Student: The target is a bacterial glutaredoxin domain-containing protein, with this sequence: MDYLVFTLPGCAKCDKIKDLLKARGFQAVEYDVSTKEGRNKIREYIKMLRRDSSGSVIIPTLIIEDNGQATAVLNSAEELDLWLKSRV

The starting minibinder has this sequence: SISVKEVLDHAKHGSDRIPIEAVDLMEEDPEAGKELIRTFFEARRQGKSKEEIIRELLRVLKERYGDKYSDDELKIIARNAYAILMRYAAAQ

The two are predicted to dock like this:
Amino acid sequence: MDYLVFTLPGCAKCDKIKDLLKARGFQAVEYDVSTKEGRNKIREYIKMLRRDSSGSVIIPTLIIEDNGQATAVLNSAEELDLWLKSRV
Amino acid sequence: SISVKEVLDHAKHGSDRIPIEAVDLMEEDPEAGKELIRTFFEARRQGKSKEEIIRELLRVLKERYGDKYSDDELKIIARNAYAILMRYAAAQ
């Protein structure tokens, strides 16, 4: 399982989801979408991204990949906690 | 007095949202960004509605990018630009 977390500077919700990942022992790769490099990376998942009514991408976005296939798109520590609990 | 950099810095920090298409466009083409800013604030000063302002932003985008982006993509970028600029204006 690969964990990709897309963040912005000063994002409190991003801090919460990163803290939960760290507490559960997951090594996540963080991509800062305030940078061009981070935006280039998140664009690889452009069709899966959740957006608000103005078309802005919801941050944080956590993408969980299994063998290069995205299996989850999560936008909060609460969603991650539920996803982790739904696994056996 | 309002710079593209200042508007983009506001859009990129302390937020749980990012309008990635508009941010990319304004970073790659600061002159387009300047025109969007000018168009937004002039229209707002004139008391135009949200939809009127978005229509003017869309006109600017079509003139510069009508051969590169679809109409649907340009509409998304125009709404993104409106959201960025309204948030910036509200924070001043």
């Amino acid at each position: 399982m690969d964990y990709l977390v897309f963040t912005l500077p000063g994002c409190a919700k991003c801090d919460k989801i990163k803290d939960l990942l760290k507490a559960r022992g997951f090594q996540a790769v963080e991509y800062d979408v305030s940078t061009k490099e981070g935006r280039n990376k998140i664009r690889e998942y452009i069709k899966m991204l959740r957006r608000d009514s103005s078309g802005s991408v919801i941050i944080p976005t956590l993408i969980i990949e299994d063998n290069g296939q995205a299996t989850a798109v999560l936008n909060s520590a609460e969603e991650l906690d539920l996803w982790l609990k739904s696994r056996v | 007095s309002i710079s593209v950099k200042e508007v983009l810095d506001h859009a990129k920090h302390g937020s749980d949202r990012i309008p990635i298409e508009a941010v990319d466009l304004m970073e790659e083409d600061p002159e387009a960004g300047k025109e969007l800013i000018r168009t937004f604030f002039e229209a707002r000063r004139q008391g135009k509605s949200k939809e009127e302002i978005i229509r003017e932003l869309l006109r600017v985008l079509k003139e510069r990018y009508g051969d590169k982006y679809s109409d649907d993509e340009l509409k998304i970028i125009a709404r993104n630009a409106y959201a960025i600029l309204m948030r910036y204006a509200a924070a001043q």

Tutor: Every structure and every effect on binding here is a computed prediction, presumably a reasonable guess, but not a measurement.

Student: Predict what replacing R with Y at binder position 17 does to target engagement.

Tutor: Probably no change in engagement. In the binder's loop, R17 lies against the target's D52, S56 and I58 and forms a salt bridge with D52. Tyrosine keeps only the S56 contact, which suggests that the salt bridge is dispensable. The starting design remains the incumbent, our best so far.

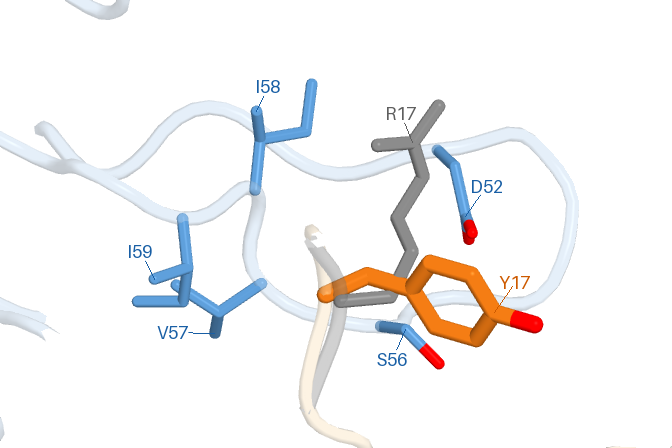
R to Y at position 17, with the old side chain in gray, the new one in orange, and target residues including D52, S56 and I58 in blue. In every panel, a dashed line is a polar contact in that particular model; the text counts only contacts that most of the models share.

Student: How does a mutant with I to L at position 76 compare with the incumbent?

Tutor: It probably outperforms it. On the binder's fifth helix, I76 only grazes target S54, whereas leucine rests against target G55. Binder D16 also gains contact with target K13. Leucine branches farther from the backbone than isoleucine, which may let it fit better against a glycine, where the target's main chain is exposed. This mutant becomes the incumbent.

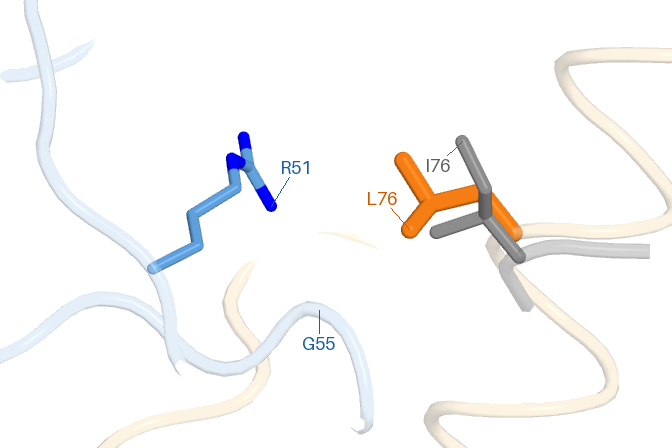
I to L at position 76, with target R51 and G55.

Student: In what direction, if any, would P to R at position 19, together with L to Q at position 76, move binding?

Tutor: Downward, by prediction. In the binder's loop, R19 keeps proline's contact with target S56 and adds hydrogen bonds to target S54 and S56, but Q76 only skims S54 and G55. Binder K12 gains a hydrogen bond to the backbone of target S34. Meanwhile, binder R17 and I20 lose their packing against target D52 and R39 respectively, and binder N80 loses its hydrogen bond to target S54. New hydrogen bonds need not mean a better interface, though neither replacement can be blamed alone. P19 and L76 stay.

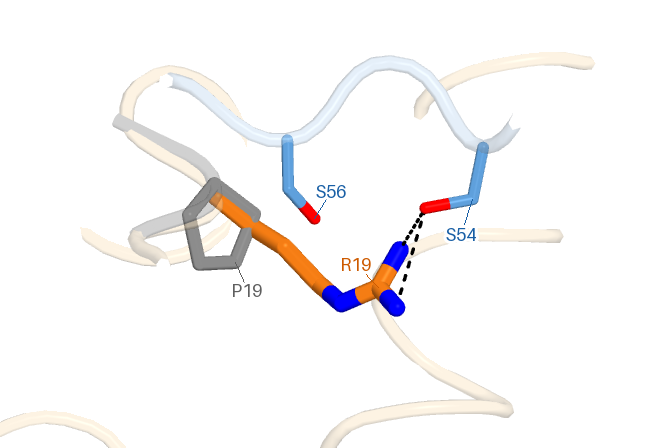
P to R at position 19, with target S54 and S56.

Student: True or false: E to K at position 27 would boost the binder's affinity.

Tutor: False; predicted affinity drops sharply. E27, on the binder's second helix, forms a salt bridge with target R39. Lysine puts a positive charge beside that arginine, so repulsion is a likely cause. Farther away, binder K12 is no longer close to target S34 and R39, and binder H13 loses target P9, although binder S15 picks up target C11. The incumbent keeps E27.

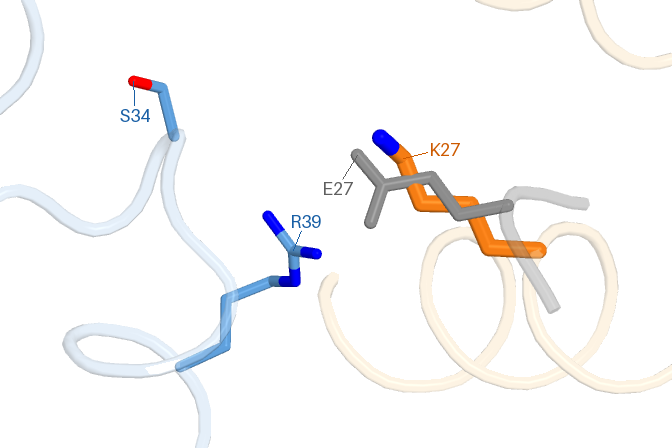
E to K at position 27, with target S34 and R39.

Student: Is binding gained or reduced with I to L at position 20?

Tutor: Neither; it is predicted to be unchanged. I20, on the second helix, sits against target R39 and V57. Leucine keeps both and also reaches target I42, but binder P19 loses contact with target S56, and binder D24 loses its salt bridge to target K36. The gain and losses may offset each other, and I20 stays.

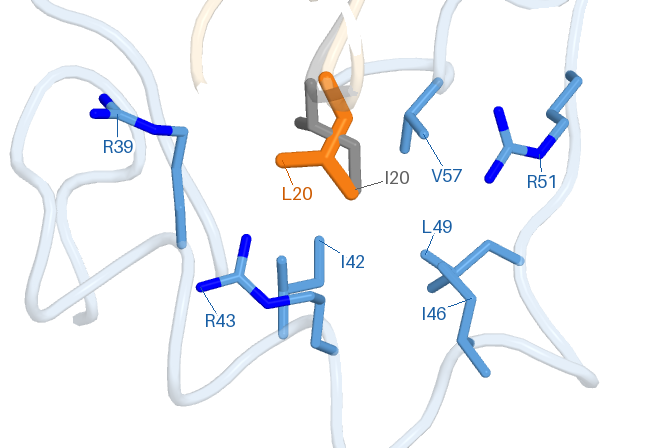
I to L at position 20, with target residues including R39, I42 and V57.

Student: Indicate whether K to L at position 12, combined with I to L at position 18, raises, lowers or preserves binding.

Tutor: The pair raises predicted binding. K12, on the binder's first helix, touches target S34 but holds its positive charge near target R39. Leucine keeps S34, removes that charge and adds a nonpolar contact with target L8. In the binder's loop, L18 gives up target L8 while retaining V33, I59 and a backbone hydrogen bond with V57. Binder D16, P19 and I20 lose packing against target K13, S56 and V57 respectively. Relief of repulsion is a plausible explanation, but the replacements come together, so neither gets sole credit. Both enter the incumbent.

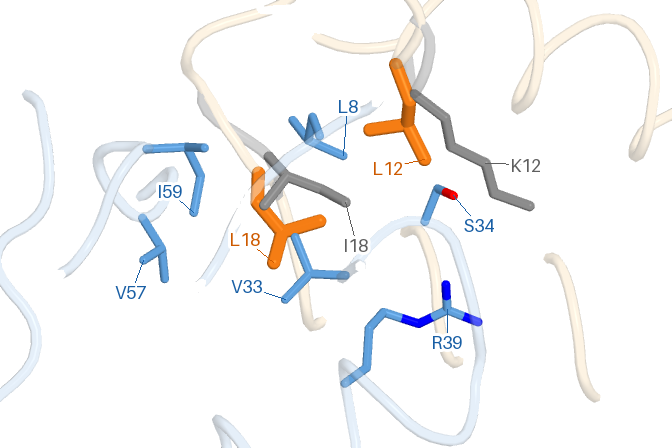
K to L at position 12 and I to L at position 18, with target L8, V33, S34, R39, V57 and I59.

Student: On this new background, what do you predict for I to L at position 20?

Tutor: Again, probably no change in engagement. Binder I20 now leans only on target R39. Leucine restores contact with target V57, and binder D16 settles against target K13 again. These additions bring no evident benefit, so either isomer seems adequate. I20 is retained.

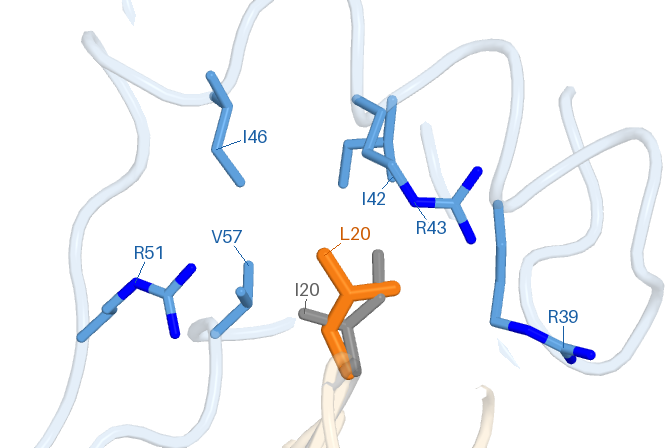
I to L at position 20, with target residues including R39, R43 and V57.

Student: Evaluate L to M at position 76 against the incumbent.

Tutor: It probably matches it. Methionine lies against target G55 just as leucine does. Both are nonpolar and, unlike isoleucine, unbranched next to the backbone, which fits the idea that shape matters at this spot. L76 stays.

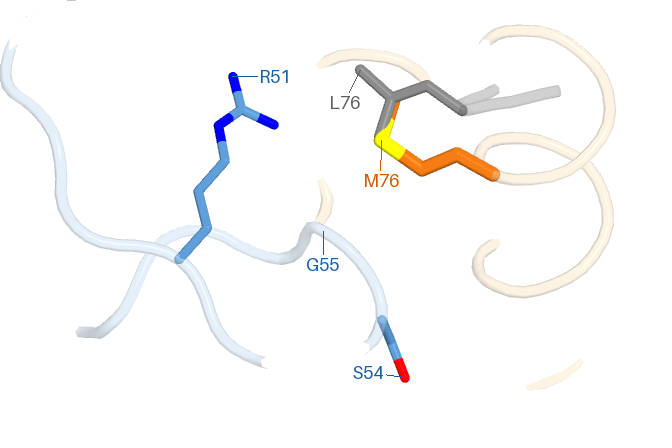
L to M at position 76, with target R51, S54 and G55.

Student: Which way, if any, would D to N at position 16 move binding?

Tutor: It is expected to stay put. This binder loop residue makes a backbone hydrogen bond with target I59, which asparagine preserves. The salt bridge to target K13 disappears, but binder R17 also no longer holds its like charge near K13. Those changes may cancel, or the backbone bond may simply matter more than the charge. D16 stays.

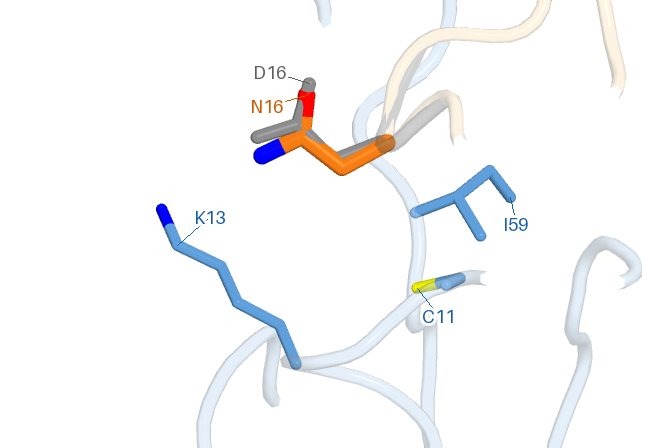
D to N at position 16, with target C11, K13 and I59.

Student: True or false: L to Y at position 18 would increase affinity.

Tutor: False; modelled affinity goes down. Tyrosine keeps leucine's contacts with target V33, I59 and V57, reaches target R39 and adds a hydrogen bond to the backbone of V33. However, binder I20 and V23 both lose R39, with I20 shifting to target I46 and V57, and binder L12 loses target S34. The large ring seems to make its contacts at its neighbors' expense. L18 is kept.

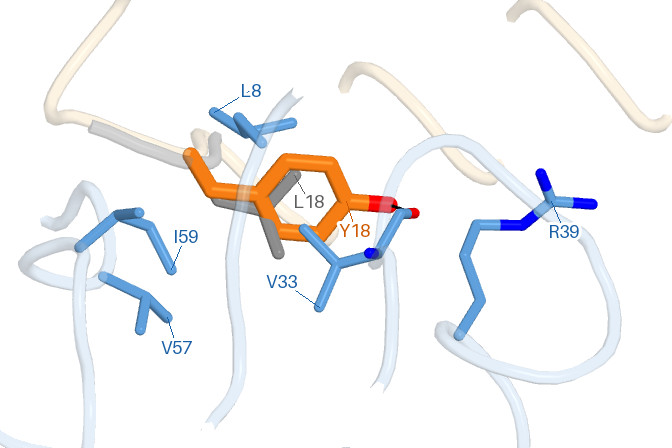
L to Y at position 18, with target L8, V33, R39, V57 and I59.

Student: With R to H at position 79, is binding gained or reduced?

Tutor: Neither, according to the prediction. R79, on the fifth helix, only brushes target S53 and S54. Histidine sits more closely against S54, and binder I20 gains target R43, but binder N80 loses its hydrogen bond to the S54 backbone. It looks like an even trade, and R79 remains.

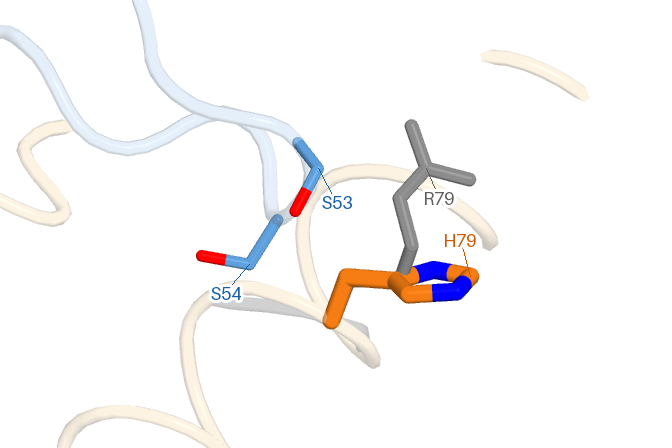
R to H at position 79, with target S53 and S54.

Student: Does E to P at position 27 raise, lower or preserve binding?

Tutor: It lowers predicted binding greatly. The mutant cannot be placed reliably on the target, so its contacts are unknown. Proline cannot reproduce glutamate's salt bridge with target R39, and it lacks the backbone amide hydrogen that a helix uses, so it may also distort the binder's second helix. E27 stays.

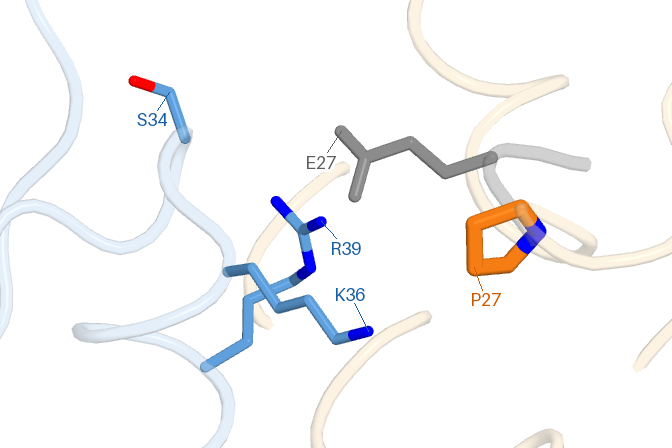
E to P at position 27, with the mutant laid onto the incumbent's pose beside target S34, K36 and R39.

Student: Predict the consequence of L to V at position 12 for target engagement.

Tutor: Probably none. Valine touches target L8 and S34 as leucine does, and it likewise brings no positive charge near target R39. A smaller nonpolar side chain appears sufficient on this part of the first helix. The incumbent keeps L12.

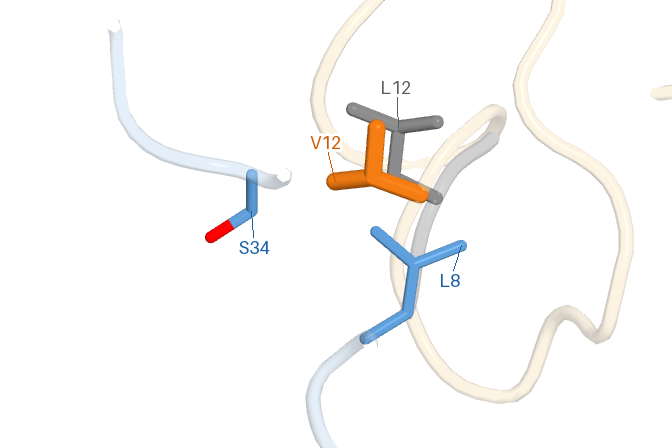
L to V at position 12, with target L8 and S34.

Student: How does L to E at position 18 fare against the incumbent?

Tutor: It probably underperforms. Glutamate retains target V33 and I59 and the backbone bond with V57, and adds target L8, while binder I20 trades target R39 for V57. The contacts alone hardly explain the decline. A likely cost is taking a charged group out of water and placing it among nonpolar side chains. L18 stays.

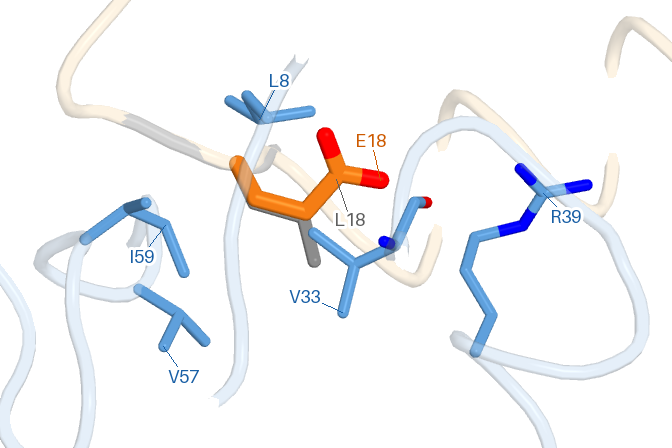
L to E at position 18, with target residues including L8, V33 and I59.

Student: In what direction, if any, would L to K at position 18 take binding?

Tutor: Steeply downward, in the prediction. Lysine keeps target V33 and the backbone bond with V57, but exchanges target I59 for L8. Binder L12 loses target L8, binder R17 loses target S56, and the backbone hydrogen bond between binder G14 and target P9 disappears. Again a charge meets a nonpolar patch, and a positive one may be especially unwelcome with target R39 in the vicinity. The incumbent stands.

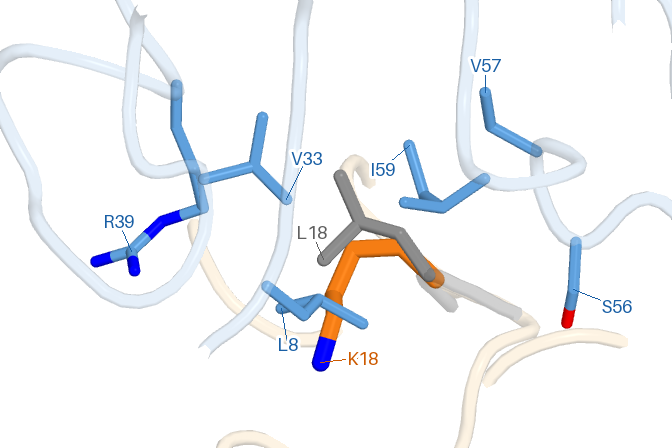
L to K at position 18, with target L8, V33, R39, S56, V57 and I59.

Student: True or false: E to Y at position 27, plus E to M at position 28, would boost affinity.

Tutor: False; computed affinity stays level. The second helix gives up the salt bridges from E27 to target R39 and from E28 to target K36. Tyrosine lies against R39 instead, methionine finds no lasting partner, and binder I20 gains target R43. An aromatic ring can associate favorably with arginine, which may compensate, though the separate effects are unknown. Losing a salt bridge therefore seems insufficient to explain the lysine and proline results at position 27. Both glutamates stay.

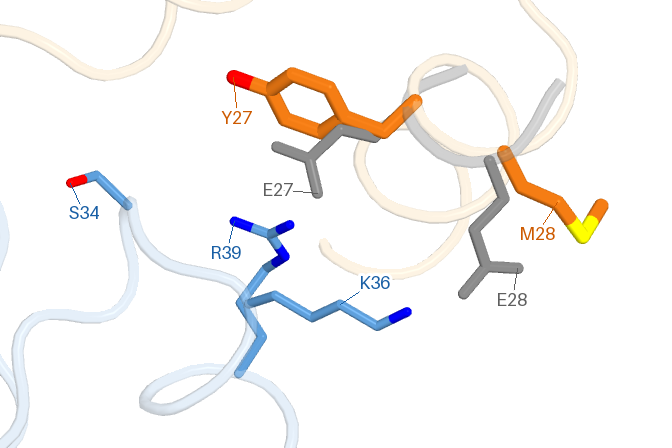
E to Y at position 27 and E to M at position 28, with target S34, K36 and R39.

Student: Is binding gained or reduced with L to F at position 18?

Tutor: Reduced, as modelled. Phenylalanine keeps leucine's contacts and adds target L8 and R39. Yet binder L12 loses target L8 and S34, and binder I20 moves from target R39 to I46. This echoes tyrosine at position 18 and suggests that the trouble is the ring's bulk, since there is no hydroxyl here. L18 remains.

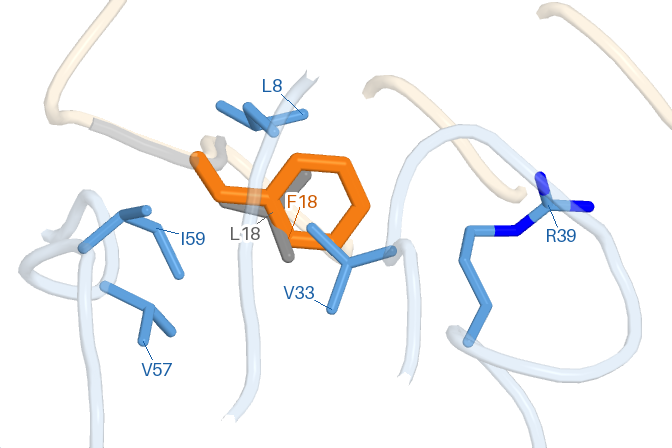
L to F at position 18, with target L8, V33, R39, V57 and I59.

Student: Indicate whether N to Q at position 80 raises, lowers or preserves binding.

Tutor: It is predicted to raise it. N80, on the fifth helix, forms a hydrogen bond with the backbone of target S54. Glutamine bonds to the backbone of target G55 instead, and binder D16 gains packing against target K13. The extra methylene may let the amide meet this target loop with better geometry. This mutant becomes the incumbent.

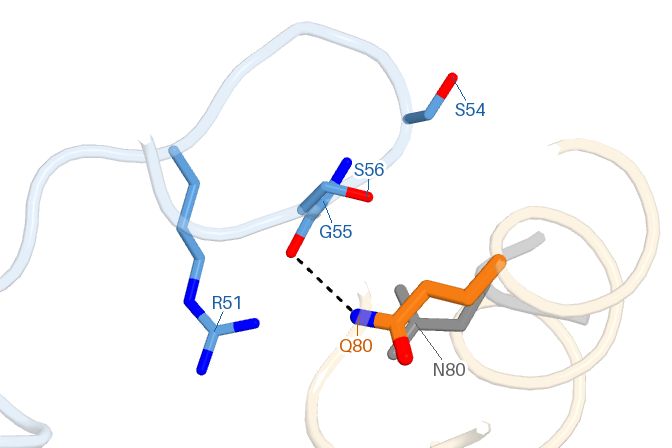
N to Q at position 80, with target R51, S54, G55 and S56.

Student: Which design is best overall?

Tutor: The one combining K to L at position 12, I to L at positions 18 and 76, and N to Q at position 80. It is predicted to bind far better than the start, and its interface is modelled with confidence. Its sequence is: SISVKEVLDHALHGSDRLPIEAVDLMEEDPEAGKELIRTFFEARRQGKSKEEIIRELLRVLKERYGDKYSDDELKLIARQAYAILMRYAAAQ

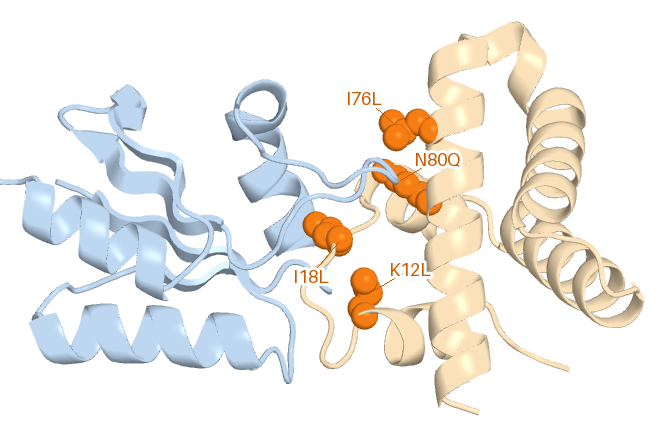
The whole final complex, with the target in pale blue, the binder in pale orange and the side chains that differ from the start as orange spheres.

Student: So what does this target want from a binder?

Tutor: The predictions favor a loop held by backbone hydrogen bonds, from binder G14, D16 and L18 to target P9, I59 and V57 respectively. Position 18 does best with a medium-sized aliphatic side chain against target V33 and I59; aromatic rings and charges, especially lysine, fare worse. Positions 16 and 17 can each give up a salt bridge.

Around target R39, they favor nonpolar or acidic partners: leucine or valine at binder position 12, isoleucine or leucine at 20, and an acidic second helix, where E21 meets target R51, D24 meets R39 and R43, E27 meets R39, and E28 meets K36. Tyrosine at 27 with methionine at 28 is tolerated, but lysine and proline at 27 are strongly disfavored.

At target G55, they favor leucine or methionine at binder position 76, and glutamine at 80 to reach the backbone. Across the interface, they favor side chains that fit alongside their neighbors over bulky ones that add contacts by displacing them.